# Tuning a nanobody against a Sphingomonadales response regulator

The surface this nanobody covers is a patchwork of helices and loops, where exposed isoleucines and leucines sit among arginines, a lysine and aspartates. It belongs to a DNA-binding response regulator from Sphingomonadales. Every structure and outcome here comes from computation, with nothing measured at the bench.

Target sequence: MSTHHRILIVDDHPITQSGLRLLFAGQERFLVVGTLDRGATVNAFVQSQPVDLVILDLNMPDVRGINVLAEIIGSRDMTVIILTGETHYGEVDYALKLGARAVVSKADPPREILAACDAALAGDIYISPHMREALGKYRQPPVTLSSRQMAILHYLAQGESNKEIAYRLSIAQPTVSFHIAELRRKLDVTHNRKIVDRAHELNLL

Starting nanobody: QLQLVESGGGLVQAGGSMRLSCAASRNISDMRAGWHRQAPGKQRELVAKIFDSKPFTADSVKGRFTISRDNTKNTVYLQMNSLKVEDTAVYYCAAFDFDDLRYYWGQGTQVTVSS

The predicted pose of the binder on its target:
């Protein structure tokens, strides 16, 4: 039996397509059997000929790459490598849960794509070091607030002023201001008016 | 800290059936669980996987092998029917934890199919 793996490249950027073709051309164990620049044509392609591995960009002009992934990974043993930019980390995380076998950033060295292909074809899940770090930051551990900071946050969410909060907590206004500065730092916001919205995003309220 | 322990392997005649079990040391219902195999001189290959109640089997064993799980027992099963000599391999249980982004592997169990 032939020992090369048949690769389909799905990315709408010609420079990326050309770079990937060149990368795989140097590798006897891989053969690029197609390059598609639209997500809508991917399922028809994999239905019409043998494909062992798909390199898929999640960001395409015609359809969401995540929908393409869901379509092709279903009842088939389709190995899918996500190759994506520095955005859409929520979709990357979901792509792993759908069954993508690897995630590599377009910012990674090209050798990471080869490593991802080898691991994914062996049945492992591969996340490049760059993507592992980025996903870790996206998932951020829960922000830890003191009891006093949680109380101040609660009153901020009710629309209380610093003066009113100081009165309710029986502390000085400068002490309230200090804790609000700590809230800005911990929640990574620059203005008091953003504290409550950010706290909702992090499930602190 | 997740331990996976396979059982149920052994010798079986071609055309026979066998059921592999994988006991997990803790709840793995939110993980992707699966079975891989490695025949002598070959690379390890995916046989079957299950996540979110959706099973999948590799083409080489489709229609013959069925993966299932019992989350109340923290156990994953591989039912192997119509066994062929080509199915002879060490079978490994695996689970991928989406929370720590790690794969966990069992020690493997030998399945030998005689003609």
């Amino acid at each position: 039996m032939s020992t090369h793996h048949r690769i389909l490249i799905v990315d709408d950027h010609p420079i990326t397509q050309s770079g990937l073709r060149l990368l795989f051309a140097g590798q006897e164990r891989f053969l690029v059997v197609g390059t598609l620049d639209r997500g809508a044509t991917v399922n028809a392609f994999v239905q019409s000929q043998p494909v062992d591995l798909v390199i898929l960009d999640l960001n395409m002009p015609d359809v969401r790459g995540i929908n393409v992934l869901a379509e092709i990974i279903g009842s088939r043993d389709m190995t899918v490598i996500i190759l994506t930019g520095e955005t859409h980390y929520g979709e990357v995380d979901y792509a792993l849960k759908l069954g993508a076998r690897a995630v590599v950033s377009k910012a990674d060295p090209p050798r990471e794509i080869l490593a991802a292909c080898d691991a994914a074809l062996a049945g492992d899940i591969y996340i490049s070091p760059h993507m592992r770090e980025a996903l870790g930051k996206y998932r951020q551990p829960p922000v830890t607030l003191s009891s006093r900071q949680m109380a101040i946050l609660h009153y901020l969410a009710q629309g209380e002023s610093n003066k009113e909060i100081a009165y309710r907590l029986s502390i000085a206004q400068p002490t309230v201001s200090f804790h609000i500065a700590e809230l800005r730092r911990k929640l990574d916001v620059t203005h008091n008016r953003k504290i409550v919205d950010r706290a909702h995003e992090l499930n602190l309220l | 800290q997740l331990q996976l322990v396979e059982s149920g392997g052994g010798l079986v005649q071609a055309g026979g059936s066998m059921r592999l079990s994988c006991a997990a040391s803790r709840n793995i219902s939110d993980m992707r669980a699966g079975w891989h195999r490695q025949a002598p001189g070959k690379q390890r290959e995916l046989v079957a996987k299950i996540f979110d109640s959706k099973p999948f089997t590799a083409d080489s064993v489709k229609g013959r092998f069925t993966i299932s799980r019992d989350n109340t027992k923290n156990t994953v099963y591989l039912q192997m029917n119509s066994l062929k000599v080509e199915d002879t391999a060490v079978y490994y249980c695996a689970a991928f934890d989406f929370d720590d982004l790690r794969y966990y592997w069992g020690q493997g169990t030998q399945v030998t199919v005689s003609s």

Residues are numbered sequentially along each chain, without an antibody numbering scheme. In the starting model, the binder's CDR3 loop lays F96 on target I125, F98 on target L96 and K97, L101 on target I127, R132 and R139, and Y103 on target D124 and I125. From CDR2, F51 meets target K97, and F56 meets target R76 and D77.

Every swap is in the binder, and each mutant is compared with the parent sequence, meaning the best design up to that point.

1. What does F56→S do in CDR2? Result: The modelled interface improves, and this mutant becomes the parent sequence. The phenylalanine rests against target R76 and D77, whereas serine hydrogen bonds to D77. Binder framework residue L46 also gains a backbone hydrogen bond with target A122. A small hydroxyl group probably suits this charged spot better than a bulky ring.

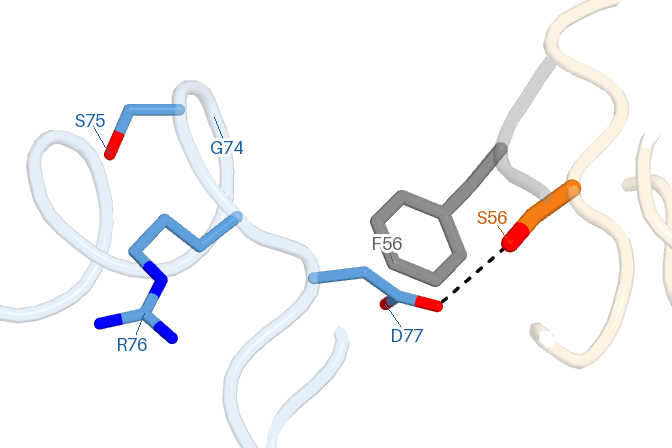
F56→S beside target R76 and D77, with the old side chain in gray, the new one in orange and target residues in blue. The close-ups each come from a single predicted structure, whose polar contacts are dashed; the text follows the consensus of the predictions, so the two can differ.

2. How does R32→M fare in CDR1? Result: The modelled interface deteriorates. The arginine sits near the like charge of target R101, but it also hydrogen bonds to the backbone of target G123 and leans on I125. Methionine keeps only the I125 contact, and the bond between binder L46 and target A122 goes too. Losing polar contacts seems to outweigh any relief from repulsion.

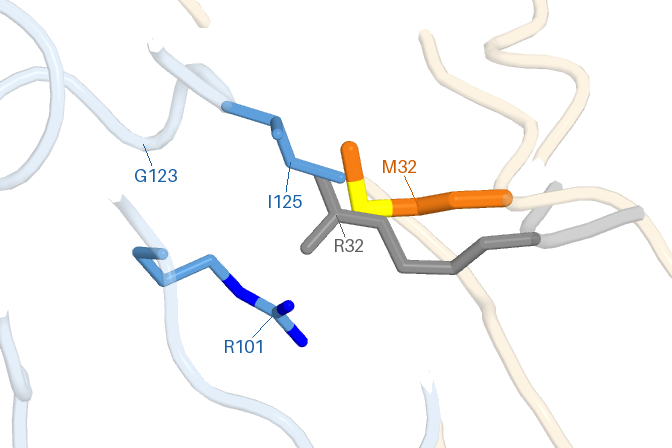
R32→M with target R101, G123 and I125.

3. What happens with F96→V in CDR3? Result: The modelled interface deteriorates sharply. The parent's ring lies against target I125, but the valine mutant cannot be placed on the target with confidence. Valine is also hydrophobic, so the likely problem is that its short, branched side chain cannot fill the same space.

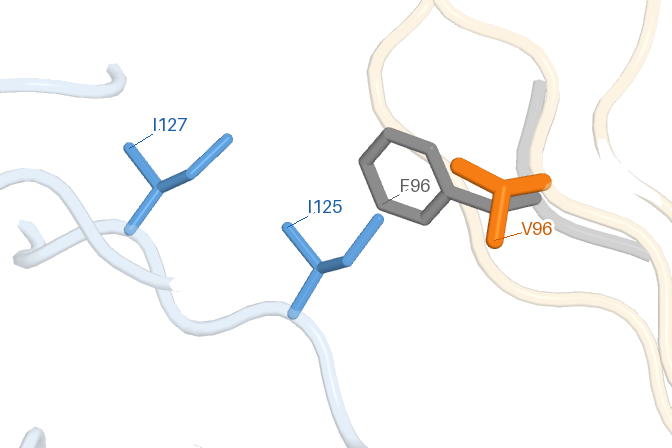
F96→V, laid onto the parent's pose, near target I125 and I127.

4. What comes of F51→L/F98→P, spanning CDR2 and CDR3? Result: There is a large deterioration in the modelled interface, with no reliable pose. In the parent, binder F51 touches target K97, while F98 covers target L96 and K97 and makes a backbone hydrogen bond to R139. Both rings go, and proline may also distort the loop, but the two swaps cannot be judged separately here.

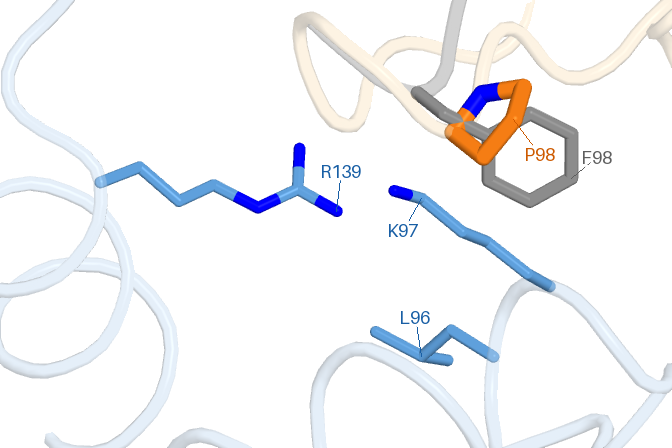
F98→P with target L96, K97 and R139.

5. How about F96→L/L101→D, both in CDR3? Result: The modelled interface deteriorates severely, and the binder's placement becomes uncertain. Binder F96 normally meets target I125, while L101 nestles against target I127, L135 and R139, with a backbone hydrogen bond to R132. Shrinking one hydrophobic side chain and charging another plausibly undermines this stretch, though either swap could be responsible.

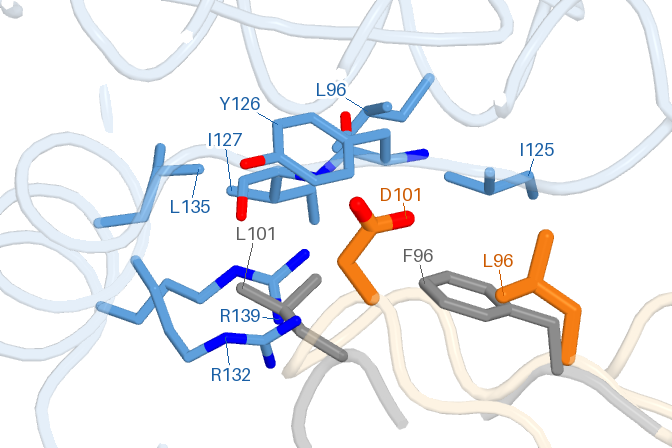
F96→L/L101→D, laid onto the parent's pose, with target I125, I127, R132, L135 and R139.

6. Where does R32→D/R102→I lead? Result: The modelled interface deteriorates. Aspartate forms a salt bridge with target R101 but gives up the arginine's contacts with target G123 and I125. In CDR3, R102 only grazes target R132, and isoleucine finds no lasting partner. Binder K49 also loses a salt bridge with target D77. The new charge pair is apparently not enough, although the cost cannot be assigned to one swap.

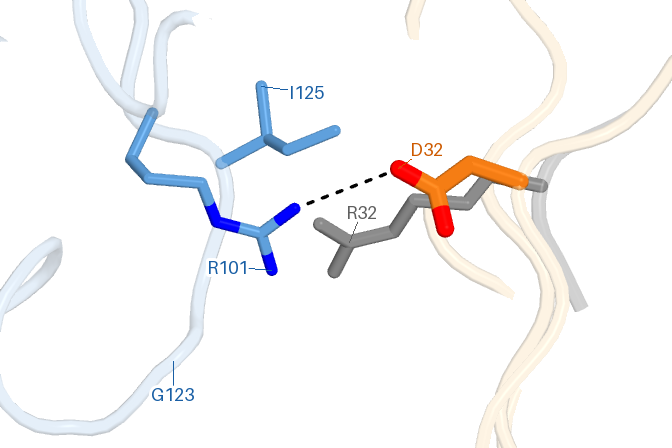
R32→D with target R101, G123 and I125.

7. What is the effect of R32→E? Result: The modelled interface improves, making this the new parent sequence. Glutamate trades the arginine's contacts with target G123 and I125 for a salt bridge with target R101, turning repulsion into attraction. Elsewhere, binder H36 gains a hydrogen bond to target D124, and binder F98 reaches target I125. Binder K49 loses its salt bridge with target D77 and settles against R101. The benefit may come from removing a positive charge while keeping a fairly long polar side chain.

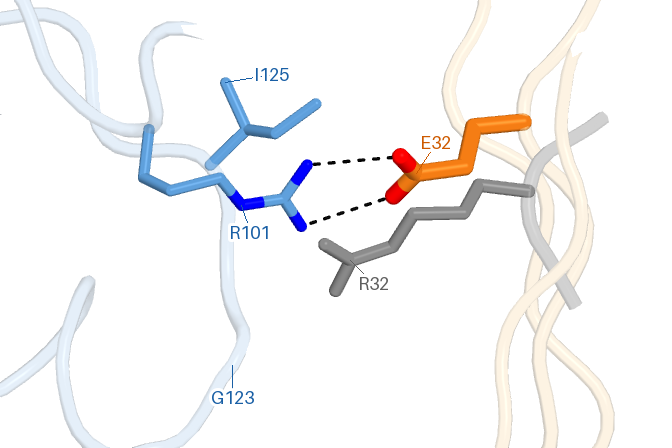
R32→E with target R101, G123 and I125.

8. What follows from K49→E/F98→Q? Result: The modelled interface deteriorates greatly, leaving no trustworthy pose. K49 in CDR2 lies against the positively charged target R101, so glutamate looks reasonable on charge alone. However, glutamine at binder position 98 removes a ring that spans target L96, K97 and I125. That loss could explain the outcome, but the charge reversal may contribute as well.

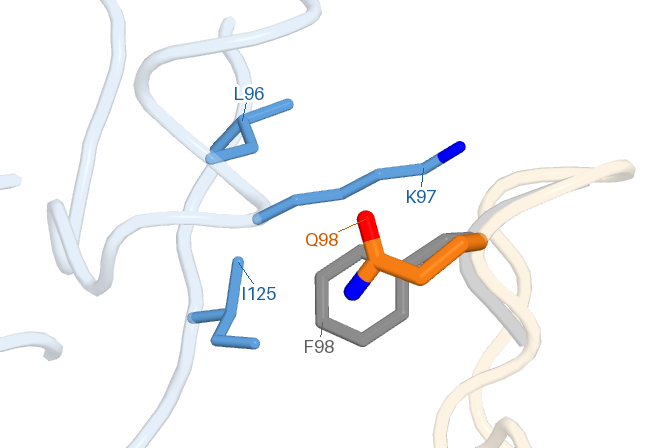
F98→Q, laid onto the parent's pose, with target L96, K97 and I125.

9. How does F98→L compare with the parent sequence? Result: The modelled interface deteriorates steeply. Leucine retains the contacts with target L96 and K97 and the backbone hydrogen bond to R139, losing only I125. That modest difference hardly explains so large a drop. The broad, flat shape of phenylalanine probably matters more than which neighbors it touches.

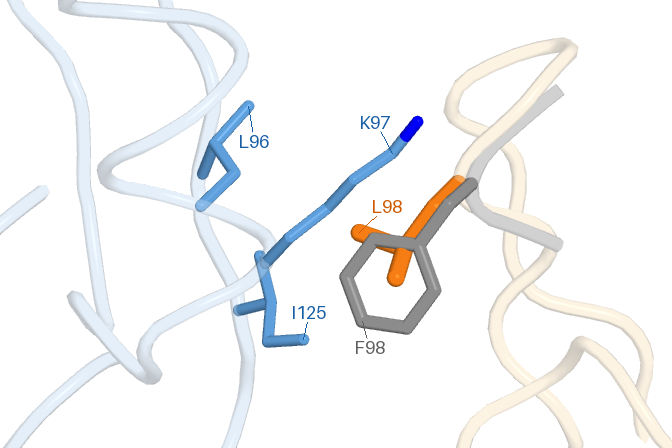
F98→L with target L96, K97 and I125.

10. What does E32→Q change? Result: The modelled interface holds about level, and the parent sequence keeps glutamate. Glutamine gives up the salt bridge with target R101 and merely brushes target I125, while binder F98 loses its own I125 contact. The salt bridge therefore looks dispensable. What glutamate and glutamine share is their length, their polarity and the absence of a positive charge.

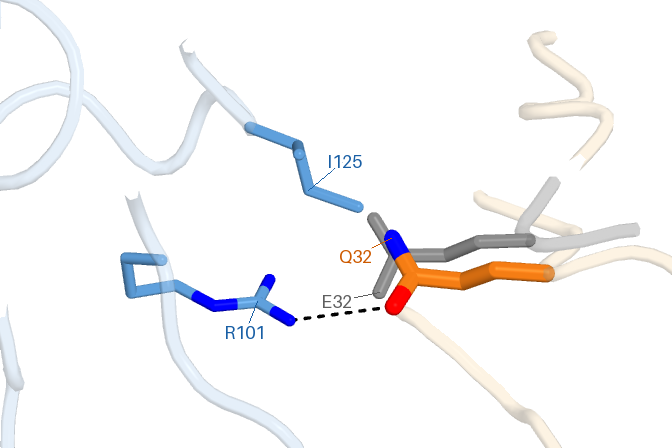
E32→Q with target R101 and I125.

11. What happens when S56→H/F96→M come together? Result: A large deterioration of the modelled interface follows, with no dependable placement of the binder. Histidine replaces the small serine that bonds to target D77, and flexible methionine replaces the rigid ring on target I125. The outcome fits a need for phenylalanine at binder position 96, but extra bulk at 56 could also hurt.

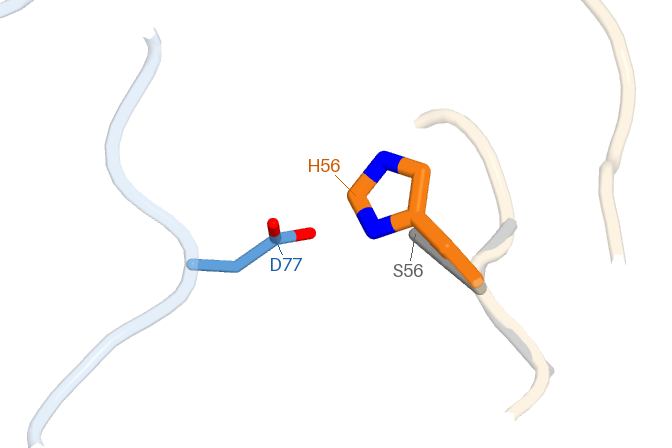
S56→H, laid onto the parent's pose, beside target D77.

12. What about I28→V/R102→E, in CDR1 and CDR3? Result: The modelled interface is essentially unchanged, so neither swap is kept. Binder position 28 makes no consistent contact with either side chain. At 102, glutamate turns a glancing contact with target R132 into a salt bridge. Charge pairs at the edge of an interface often add little because water competes for them, which may be the case here.

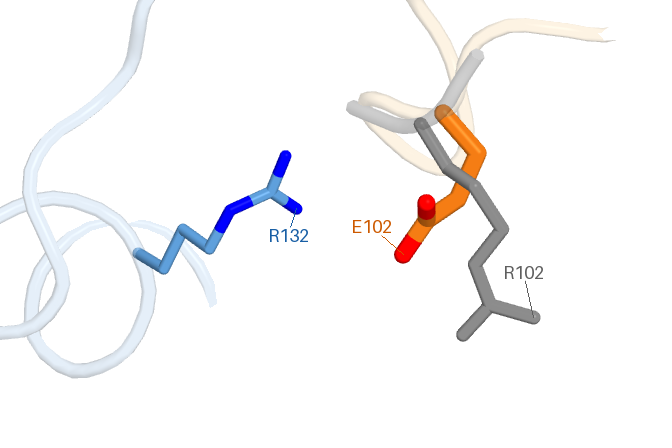
R102→E beside target R132.

13. What does F96→L do on its own? Result: The modelled interface deteriorates heavily. Leucine still touches target I125, but the binder shifts. Its H36 loses the hydrogen bond to target D124, its L46 leaves target G123, and its K49 leaves target R101. This suggests that the phenylalanine helps seat the whole nanobody, supporting contacts well beyond its own.

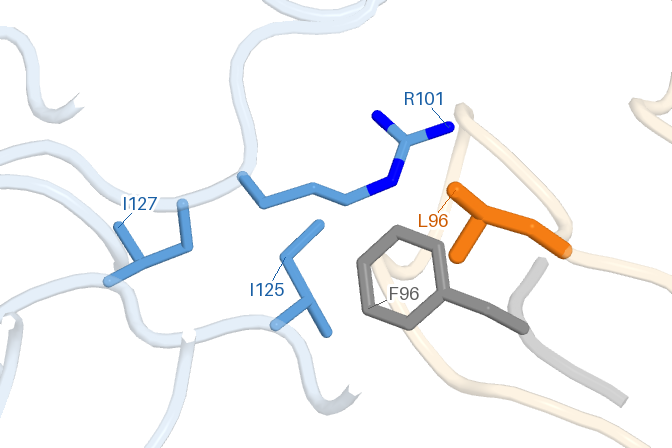
F96→L with target R101, I125 and I127.

14. And L101→D on its own? Result: The modelled interface deteriorates. Aspartate forms a salt bridge with target R139 and touches I127 and R132, but the leucine's contact with target L135 and its backbone hydrogen bond to R132 are gone. Despite the nearby arginines, this site seems to prefer a hydrophobic side chain, perhaps because partly burying a carboxylate is costly.

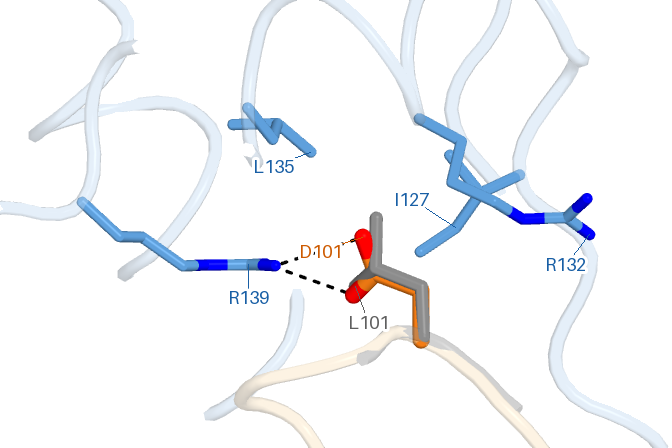
L101→D, with the old binder laid onto the new pose, among target I127, R132, L135 and R139.

15. How does F51→D play out in CDR2? Result: This swap makes the modelled interface deteriorate. Phenylalanine rests on target K97, whereas aspartate makes no stable contact, and binder S56 loses its hydrogen bond to target D77. Lysine has a long hydrocarbon stem beneath its charged tip, and that stem may be what the ring uses.

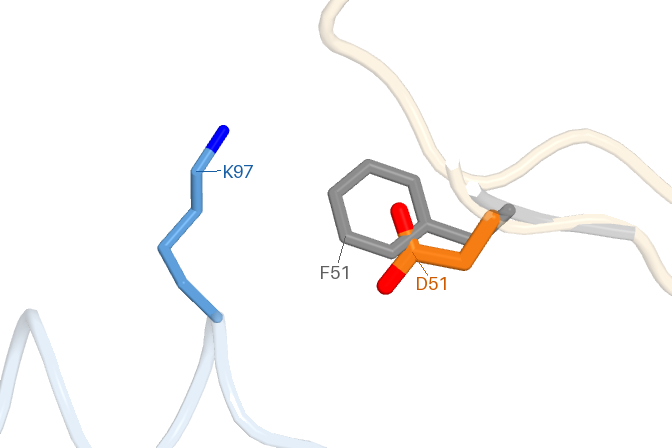
F51→D beside target K97.

16. What does D100→V/R102→N do in CDR3? Result: The modelled interface improves, and both swaps are carried forward. Before and after, binder position 100 only skims target R132 and R139, and position 102 only skims R132. Binder F98 even loses its contact with target I125. The pair replaces two charged side chains with neutral ones, but the contacts do not explain the gain, and neither swap can be credited alone.

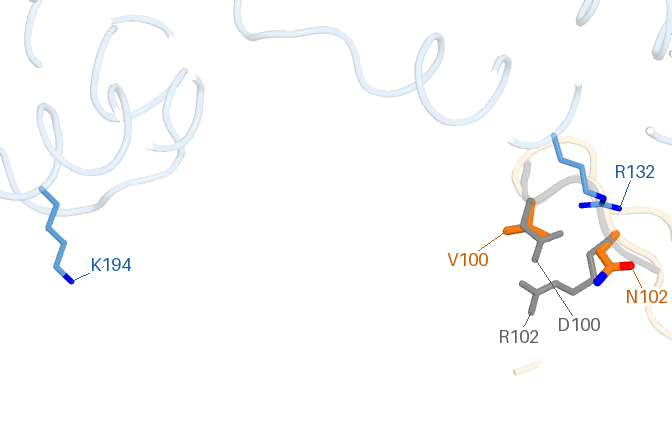
D100→V/R102→N with target R132 and K194.

The best design of the series carries R32→E/F56→S/D100→V/R102→N. Its interface is predicted with confidence and ranks far above that of the starting nanobody.

Final nanobody: QLQLVESGGGLVQAGGSMRLSCAASRNISDMEAGWHRQAPGKQRELVAKIFDSKPSTADSVKGRFTISRDNTKNTVYLQMNSLKVEDTAVYYCAAFDFDVLNYYWGQGTQVTVSS

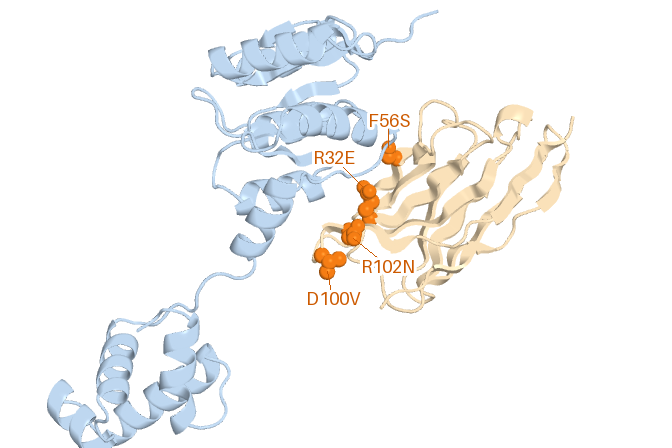
The final complex, with the target in pale blue, the binder in pale orange and the side chains that differ from the start as orange spheres.

For this target, the predictions favor a hydrophobic core built from CDR3: phenylalanine at binder position 96 against target I125, phenylalanine at 98 across target L96 and K97, and leucine at 101 against target I127, L135 and R139. Binder F51 adds a ring on target K97. Binder H36, L46 and Y103, which are never varied, engage the target stretch from A122 to I125, and the CDR3 backbone hydrogen bonds to target R132 and R139.

Around that core, the models prefer a small polar serine at binder position 56, facing target D77, and glutamate or glutamine at 32, near target R101. They also favor valine at 100 with asparagine at 102, tested only as a pair. They disfavor replacing the ring at 96 or 98, even with leucine, and putting aspartate at 51 or 101. On this surface, a nearby positive charge is a poor reason to give up a well-fitted hydrophobic contact.